Side-chain swaps in a nanobody against a DUF4286 protein

The target is a DUF4286 domain-containing protein from Flavobacteriia: MIIYNVTINIDEKIETEWLHWMRKTHIPEVMNTGKFISCRFSKLTSHKEDGSQNYSAQYVCHSKEDLQDYQDNFAPMLQQKSLEKFADKMLAFRTELDIIEDFYSVLS

The starting nanobody, numbered sequentially rather than by an antibody scheme, is: QLQLVESGGGLVQAGGSMRLSCAASRNIDLYIMGWHRQAPGKQRELVAKIGQYNTIYADSVKGRFTISRDNTKNTVYLQMNSLKVEDTAVYYCAALDAVSLEYYWGQGTQVTVSS

Here is the predicted structure of the unmutated complex.
């Protein structure tokens, strides 16, 4: 399985509006494409940044083929919607991770 | 550990130009790179950031400053044009690892704009 990792830097002046849009509109729309099993949406809290905040949206998909289909057929429209709302206040950086193994606590 | 070393600072007259460089100790392909500055007695502020495909500028520098990156040289640049006395500050290079979310800072380079 693959993690499609999107790291987002957002201007703190619009963070509240953007966070609401991510949680209520954008992430649900990405999940509704059917290409991803789950999404973990997290805020970076270990470092202070000047005038902006950092987040990660990590989407899990079954295969590279599913991710490629998302990127070819859905991503351009969804990314354009983000750009139209937040163009000069948001950066996104996209990386791919191949999941080798998940480990879980087995506490009894 | 990523090490960042800024260079190119110095004294410049108002209206002039200056280019800062930030050399990274390893590949920066997966990093969001940025320039920040701190004037005496003020909080550090963002100047510019450069991601995978786009850039962001503080309103105070839009149209005058340009951030760029050369990943083959592990280097980030800040071209500063039409400099103002208000641009006087220590300029810091910063890097965010886009995967691990670890953050790194350079030591800073002084830019002094004289009237």
């Amino acid at each position: 399985m693959i993690i499609y990792n999107v790291t987002i830097n957002i201007d703190e002046k619009i963070e509240t509006e953007w966070l609401h849009w991510m949680r209520k509109t954008h992430i649900p729309e990405v999940m509704n494409t059917g290409k991803f099993i789950s999404c973990r949406f997290s805020k970076l809290t270990s470092h202070k940044e000047d005038g902006s905040q950092n987040y990660s949206a990590q989407y899990v998909c079954h295969s590279k083929e599913d991710l490629q289909d998302y990127q070819d057929n859905f991503a351009p429209m969804l990314q354009q919607k983000s750009l139209e709302k937040f163009a000069d206040k948001m950066l996104a950086f996209r990386t791919e991770l191949d999941i080798i193994e998940d480990f879980y606590s087995v506490l009894s | 550990q990523l090490q960042l070393v800024e260079s190119g600072g110095g004294l410049v007259q108002a209206g002039g130009s200056m280019r800062l460089s930030c050399a990274a100790s390893r590949n920066i392909d997966l990093y969001i790179m940025g320039w920040h500055r701190q004037a005496p007695g003020k909080q550090r502020e963002l100047v510019a950031k450069i991601g995978q495909y786009n850039t962001i500028y503080a309103d105070s520098v839009k149209g005058r400053f340009t951030i760029s990156r050369d990943n083959t040289k592990n280097t980030v640049y800040l071209q500063m044009n039409s400099l103002k006395v208000e641009d006087t500050a220590v300029y810091y290079c910063a890097a965010l690892d886009a995967v691990s979310l670890e953050y790194y800072w350079g030591q800073g380079t002084q830019v002094t704009v004289s009237s």

All structures and binding outcomes here are computed predictions, not measurements.

The first trial swaps Val99 to Phe in the binder's CDR3, where valine rests against target Thr95. Predicted binding is weaker, and the starting design remains the incumbent. The variant cannot be placed reliably on the target, so crowding by the large ring is only a guess.

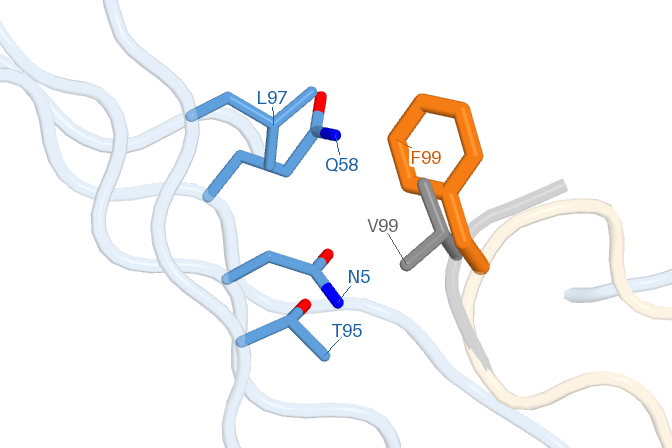
Val99 to Phe, with the old side chain gray, the new one orange, and target Asn5, Gln58, Thr95 and Leu97 blue. Dashes in these pictures mark polar contacts in a single prediction; the discussion ignores those that don't recur across predictions.

Next comes Leu30 to Ile in CDR1, where leucine only grazes target Phe93 and Thr95. Predicted binding is stronger, and this design becomes the incumbent. Isoleucine settles against Phe93, so branching closer to the backbone may give a better fit in this version of the loop.

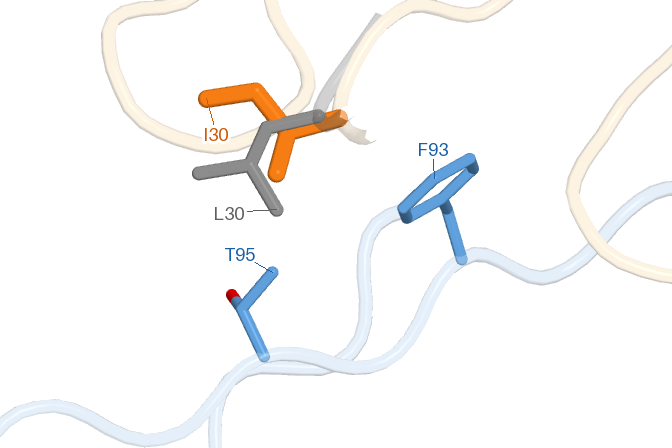
Leu30 to Ile, beside target Phe93 and Thr95.

Also in CDR1, Ile32 to Met replaces a side chain that leans on target Phe93. The swap strengthens predicted binding and is carried forward. Methionine reaches target Thr7, Leu91 and Ala92 as well as Phe93, and binder Ile56 gains contact with target Asp88. A longer, flexible nonpolar chain probably spreads better over these target strands.

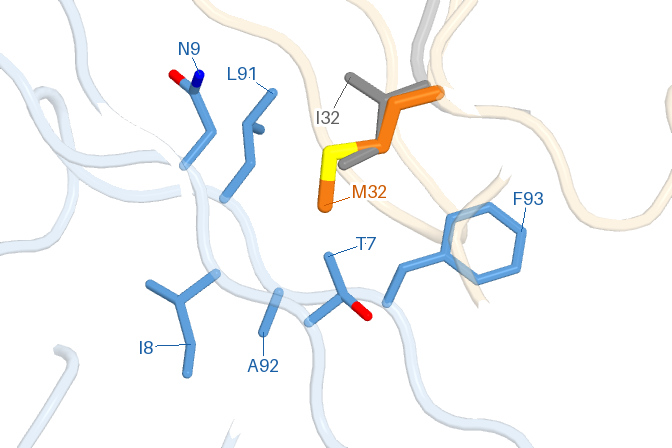
Ile32 to Met, with target Thr7, Leu91, Ala92 and Phe93.

In CDR2, Asn54 to Gln lengthens a binder residue that lies against target Leu91. Predicted binding is about the same, so asparagine stays. Glutamine keeps that contact and hydrogen-bonds to the backbone of target Ala92, while binder Ile56 loses touch with target Asp88. The gain and loss may cancel.

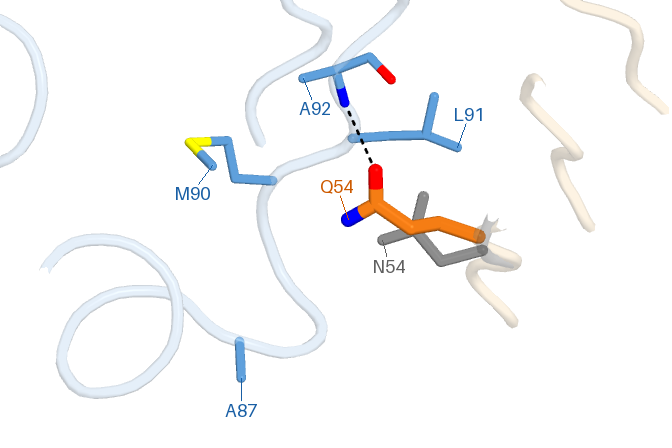
Binder Asn54 to Gln, near target Met90, Leu91 and Ala92.

The swap Leu96 to Glu puts a charge in CDR3, where leucine meets the target's own Asn54. Predicted binding is much weaker, and the incumbent stands. No trustworthy model of the complex emerges, but a carboxylate would be costly to shield from water in a spot suited to leucine.

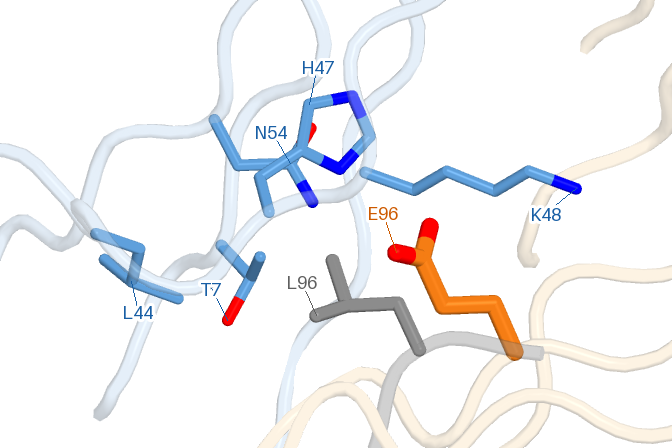
Leu96 to Glu, with target Thr7, Leu44 and Asn54.

The next trial makes the swap Ile56 to Arg in CDR2, where isoleucine lies along target Asp88, Lys89, Met90 and Leu91. Stronger predicted binding makes this the new incumbent. Arginine keeps all but the Asp88 contact, hydrogen-bonds to target Asn9 and forms a salt bridge with target Asp11. Its long stem apparently preserves packing while its charged tip finds new partners. That seems to outweigh losing binder Lys49's hydrogen bond to target Ser52 and binder Asn54's contact with target Leu91.

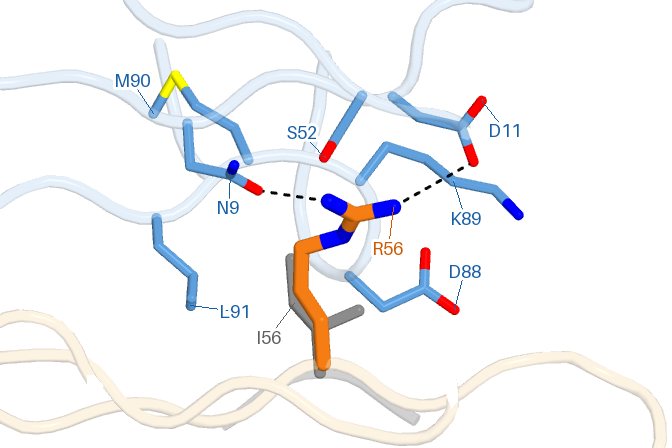
Ile56 to Arg, with target Asn9, Asp11 and Asp88 through Leu91.

Ala98 to Pro alters a CDR3 residue that touches target Phe93 and hydrogen-bonds through its backbone to target Asn5 and Thr7. Predicted binding weakens sharply, so alanine is kept. Proline retains these contacts and also presses on Thr7. Elsewhere, despite some new hydrogen bonds, binder His36 lets go of target Asp50, binder Met32 leaves target Asn9, and binder Asp59 nears the like charge of target Asp11. The rigid ring may shift how the whole nanobody sits.

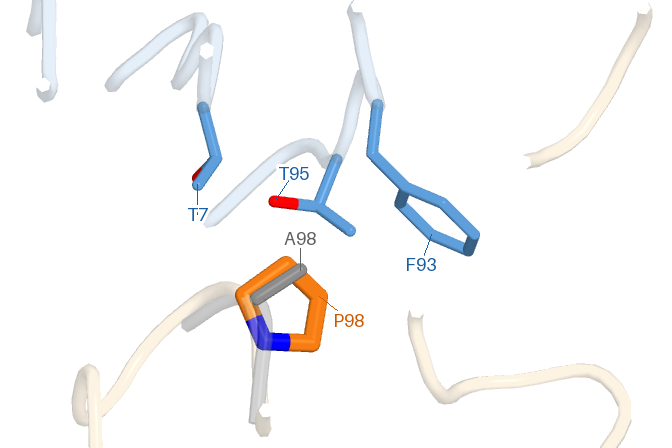
Ala98 to Pro, among target Thr7, Phe93 and Thr95.

Gly51 to Ser adds a small side chain in CDR2, where glycine hardly reaches target Leu91 and Phe93. Predicted binding is essentially unchanged, and glycine remains. Serine contacts both and hydrogen-bonds to the backbone of target Ala92. Other shifts may offset this: binder Arg56 trades contact with target Met90 for a hydrogen bond to the backbone of target Asp88, whose negative charge now lies near binder Asp59.

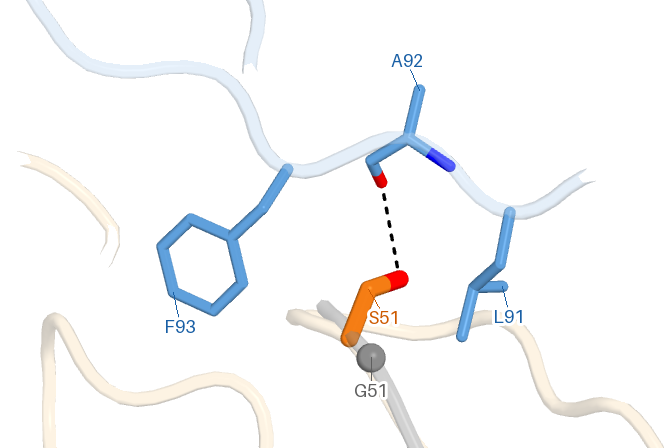
Gly51 to Ser, beside target Leu91, Ala92 and Phe93.

With Arg56 to Tyr, an aromatic ring replaces the binder arginine that engages target Asn9, Asp11 and Lys89 through Leu91. The result is weaker predicted binding, and arginine stays. Tyrosine hydrogen-bonds to Asp11 and still meets Lys89 and Leu91, but lacks the salt bridge and the Asn9 and Met90 contacts. Since isoleucine also trails arginine, positive charge with long reach probably matters here.

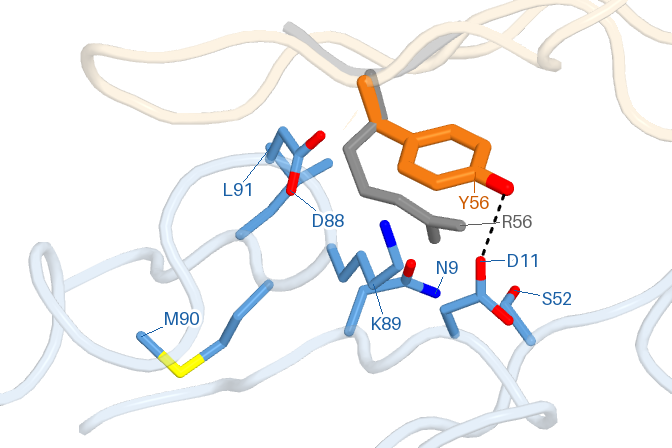
Arg56 to Tyr, with target Asn9, Asp11, Lys89 and Leu91.

Val99 to Leu returns to the CDR3 valine, which in the incumbent touches both Thr95 and Leu97 of the target. Predicted binding comes out weaker, and the swap is dropped. Leucine keeps only the Leu97 contact. Together with the phenylalanine result, this suggests that the site favors valine's compact shape over added hydrophobic bulk.

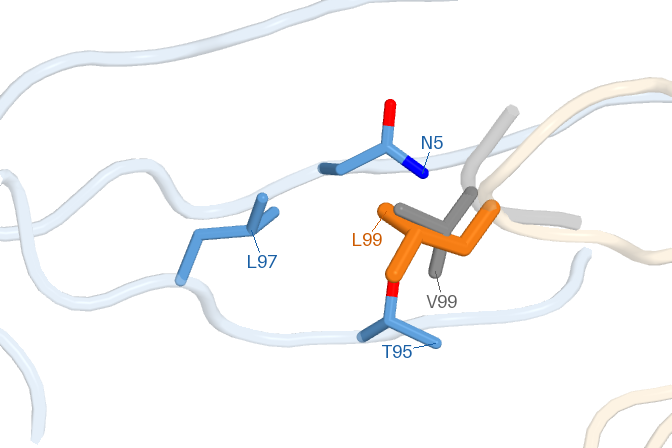
Val99 to Leu, near target Asn5, Thr95 and Leu97.

Further along CDR3 comes Tyr103 to Arg. The tyrosine lies against His47 and Glu49 in a target loop and hydrogen-bonds to Glu49. Predicted binding is weaker than the incumbent's, so tyrosine is retained. Arginine touches both residues and even forms a salt bridge with Glu49, but that pairing may not repay the loss of a rigid aromatic surface.

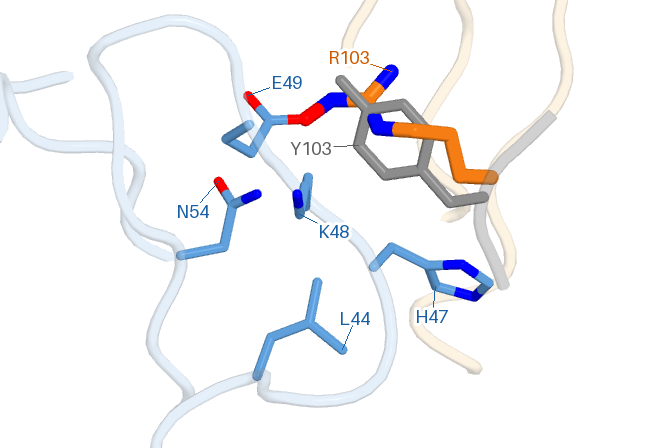
Tyr103 to Arg, facing target His47, Lys48 and Glu49.

Ile30 to Asp revisits CDR1, where isoleucine by now only brushes target Phe93 and Thr95. There is no real change in predicted binding, and isoleucine stays. Aspartate makes the same marginal contacts. The position may have mattered less since the swaps at 32 and 56, which would explain why it tolerates a charge.

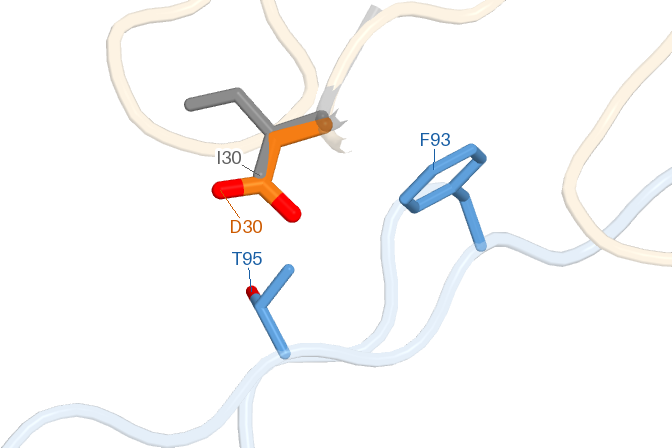
Ile30 to Asp, beside target Phe93 and Thr95.

Tyr103 to Phe removes the hydroxyl from the binder residue that contacts target His47 and hydrogen-bonds to target Glu49. Predicted binding holds level, leaving the incumbent in place. The ring still lies against both residues without the hydrogen bond. Set beside the arginine trial, this points to the ring as the useful part.

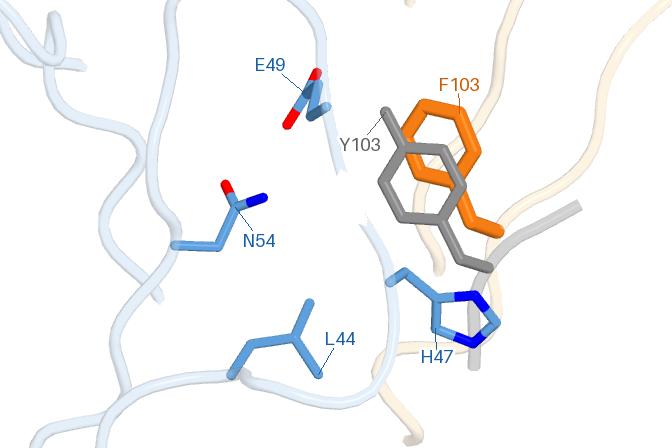
Tyr103 to Phe, with target Leu44, His47 and Glu49.

Gly51 to Trp places the largest side chain where the binder's glycine scarcely meets target Leu91 and Phe93. Far weaker predicted binding follows, and the swap is discarded. Tryptophan covers target Thr7 through Asn9 and Leu91 through Phe93, and binder Lys49 gains hydrogen bonds. However, binder Met32 moves from target Asn9 and Leu91 to Thr7, and binder His36 loses its packing against target Asp50. Given that serine is tolerated, the bulk probably displaces well-placed neighbors.

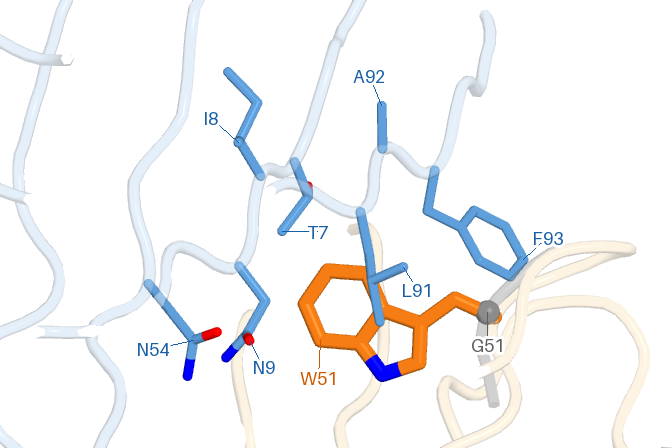
Gly51 to Trp, with target Thr7, Asn9, Leu91 and Phe93.

Next door, Gln52 to Ile replaces a CDR2 residue that rests on target Phe93 and hydrogen-bonds to the backbone of target Arg94. This weakens predicted binding, so glutamine stays. Isoleucine still touches Phe93, but its side chain cannot hydrogen-bond, which is the likely cost. Binder Lys49 also loses contact with target Leu91.

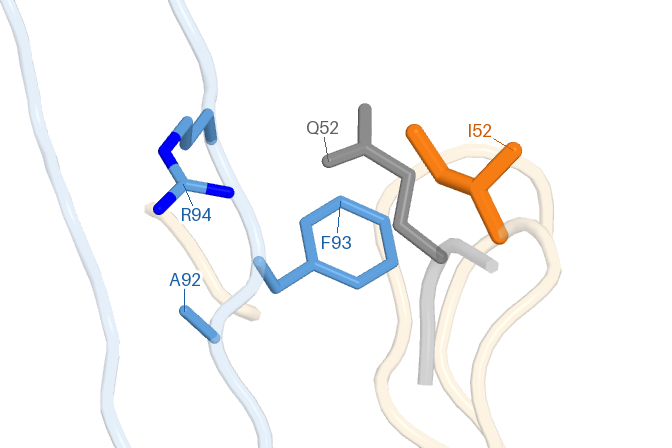
Gln52 to Ile, along target Ala92, Phe93 and Arg94.

Leu96 to Thr shortens the CDR3 side chain that sits against target Asn54. Predicted binding is weaker, and leucine is kept. Threonine makes no lasting contact with the target, and binder Met32 and Val99 lose target Leu91 and Leu97 respectively, although binder Asn54 gains contacts. With glutamate also disfavored, the position seems to need both reach and nonpolar character.

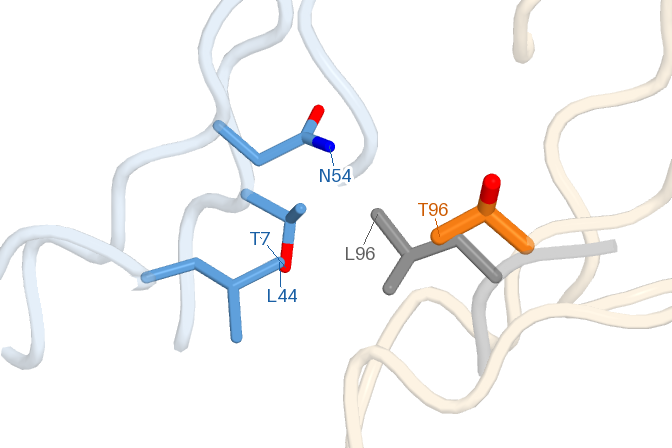
Leu96 to Thr, near target Thr7, Leu44 and Asn54.

The best design overall carries Leu30 to Ile, Ile32 to Met and Ile56 to Arg. Its predicted binding is much stronger than the starting nanobody's, and its interface is modelled with confidence. Its sequence is: QLQLVESGGGLVQAGGSMRLSCAASRNIDIYMMGWHRQAPGKQRELVAKIGQYNTRYADSVKGRFTISRDNTKNTVYLQMNSLKVEDTAVYYCAALDAVSLEYYWGQGTQVTVSS

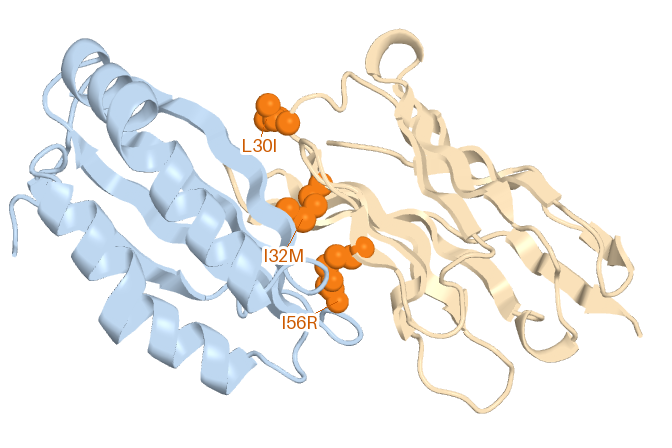
The final complex, with the target pale blue, the binder pale orange and the side chains that differ from the start as orange spheres.

Against this target, the predictions favor closely fitted side chains over the strands bearing Asn9, Leu91 and Phe93. On the binder, that means flexible methionine at 32, a small residue at 51, and glutamine at 52 to bond with the target backbone. Arginine at 56 combines packing with a salt bridge to target Asp11. In CDR3 they favor leucine at 96, alanine at 98, compact valine at 99 and an aromatic ring at 103. Binder His36, Arg44 and Lys49 meet the target's acidic Glu49 and Asp50, though no swap tests them. Isoleucine improves on leucine at binder position 30, which later tolerates aspartate, and binder position 54 accepts either amide.

The predictions count most heavily against glutamate at 96, proline at 98 and tryptophan at 51. They also disfavor extra bulk at 99, threonine at 96, isoleucine at 52, tyrosine at 56 and arginine at 103. An added contact or salt bridge appears to help only when the surrounding fit largely survives.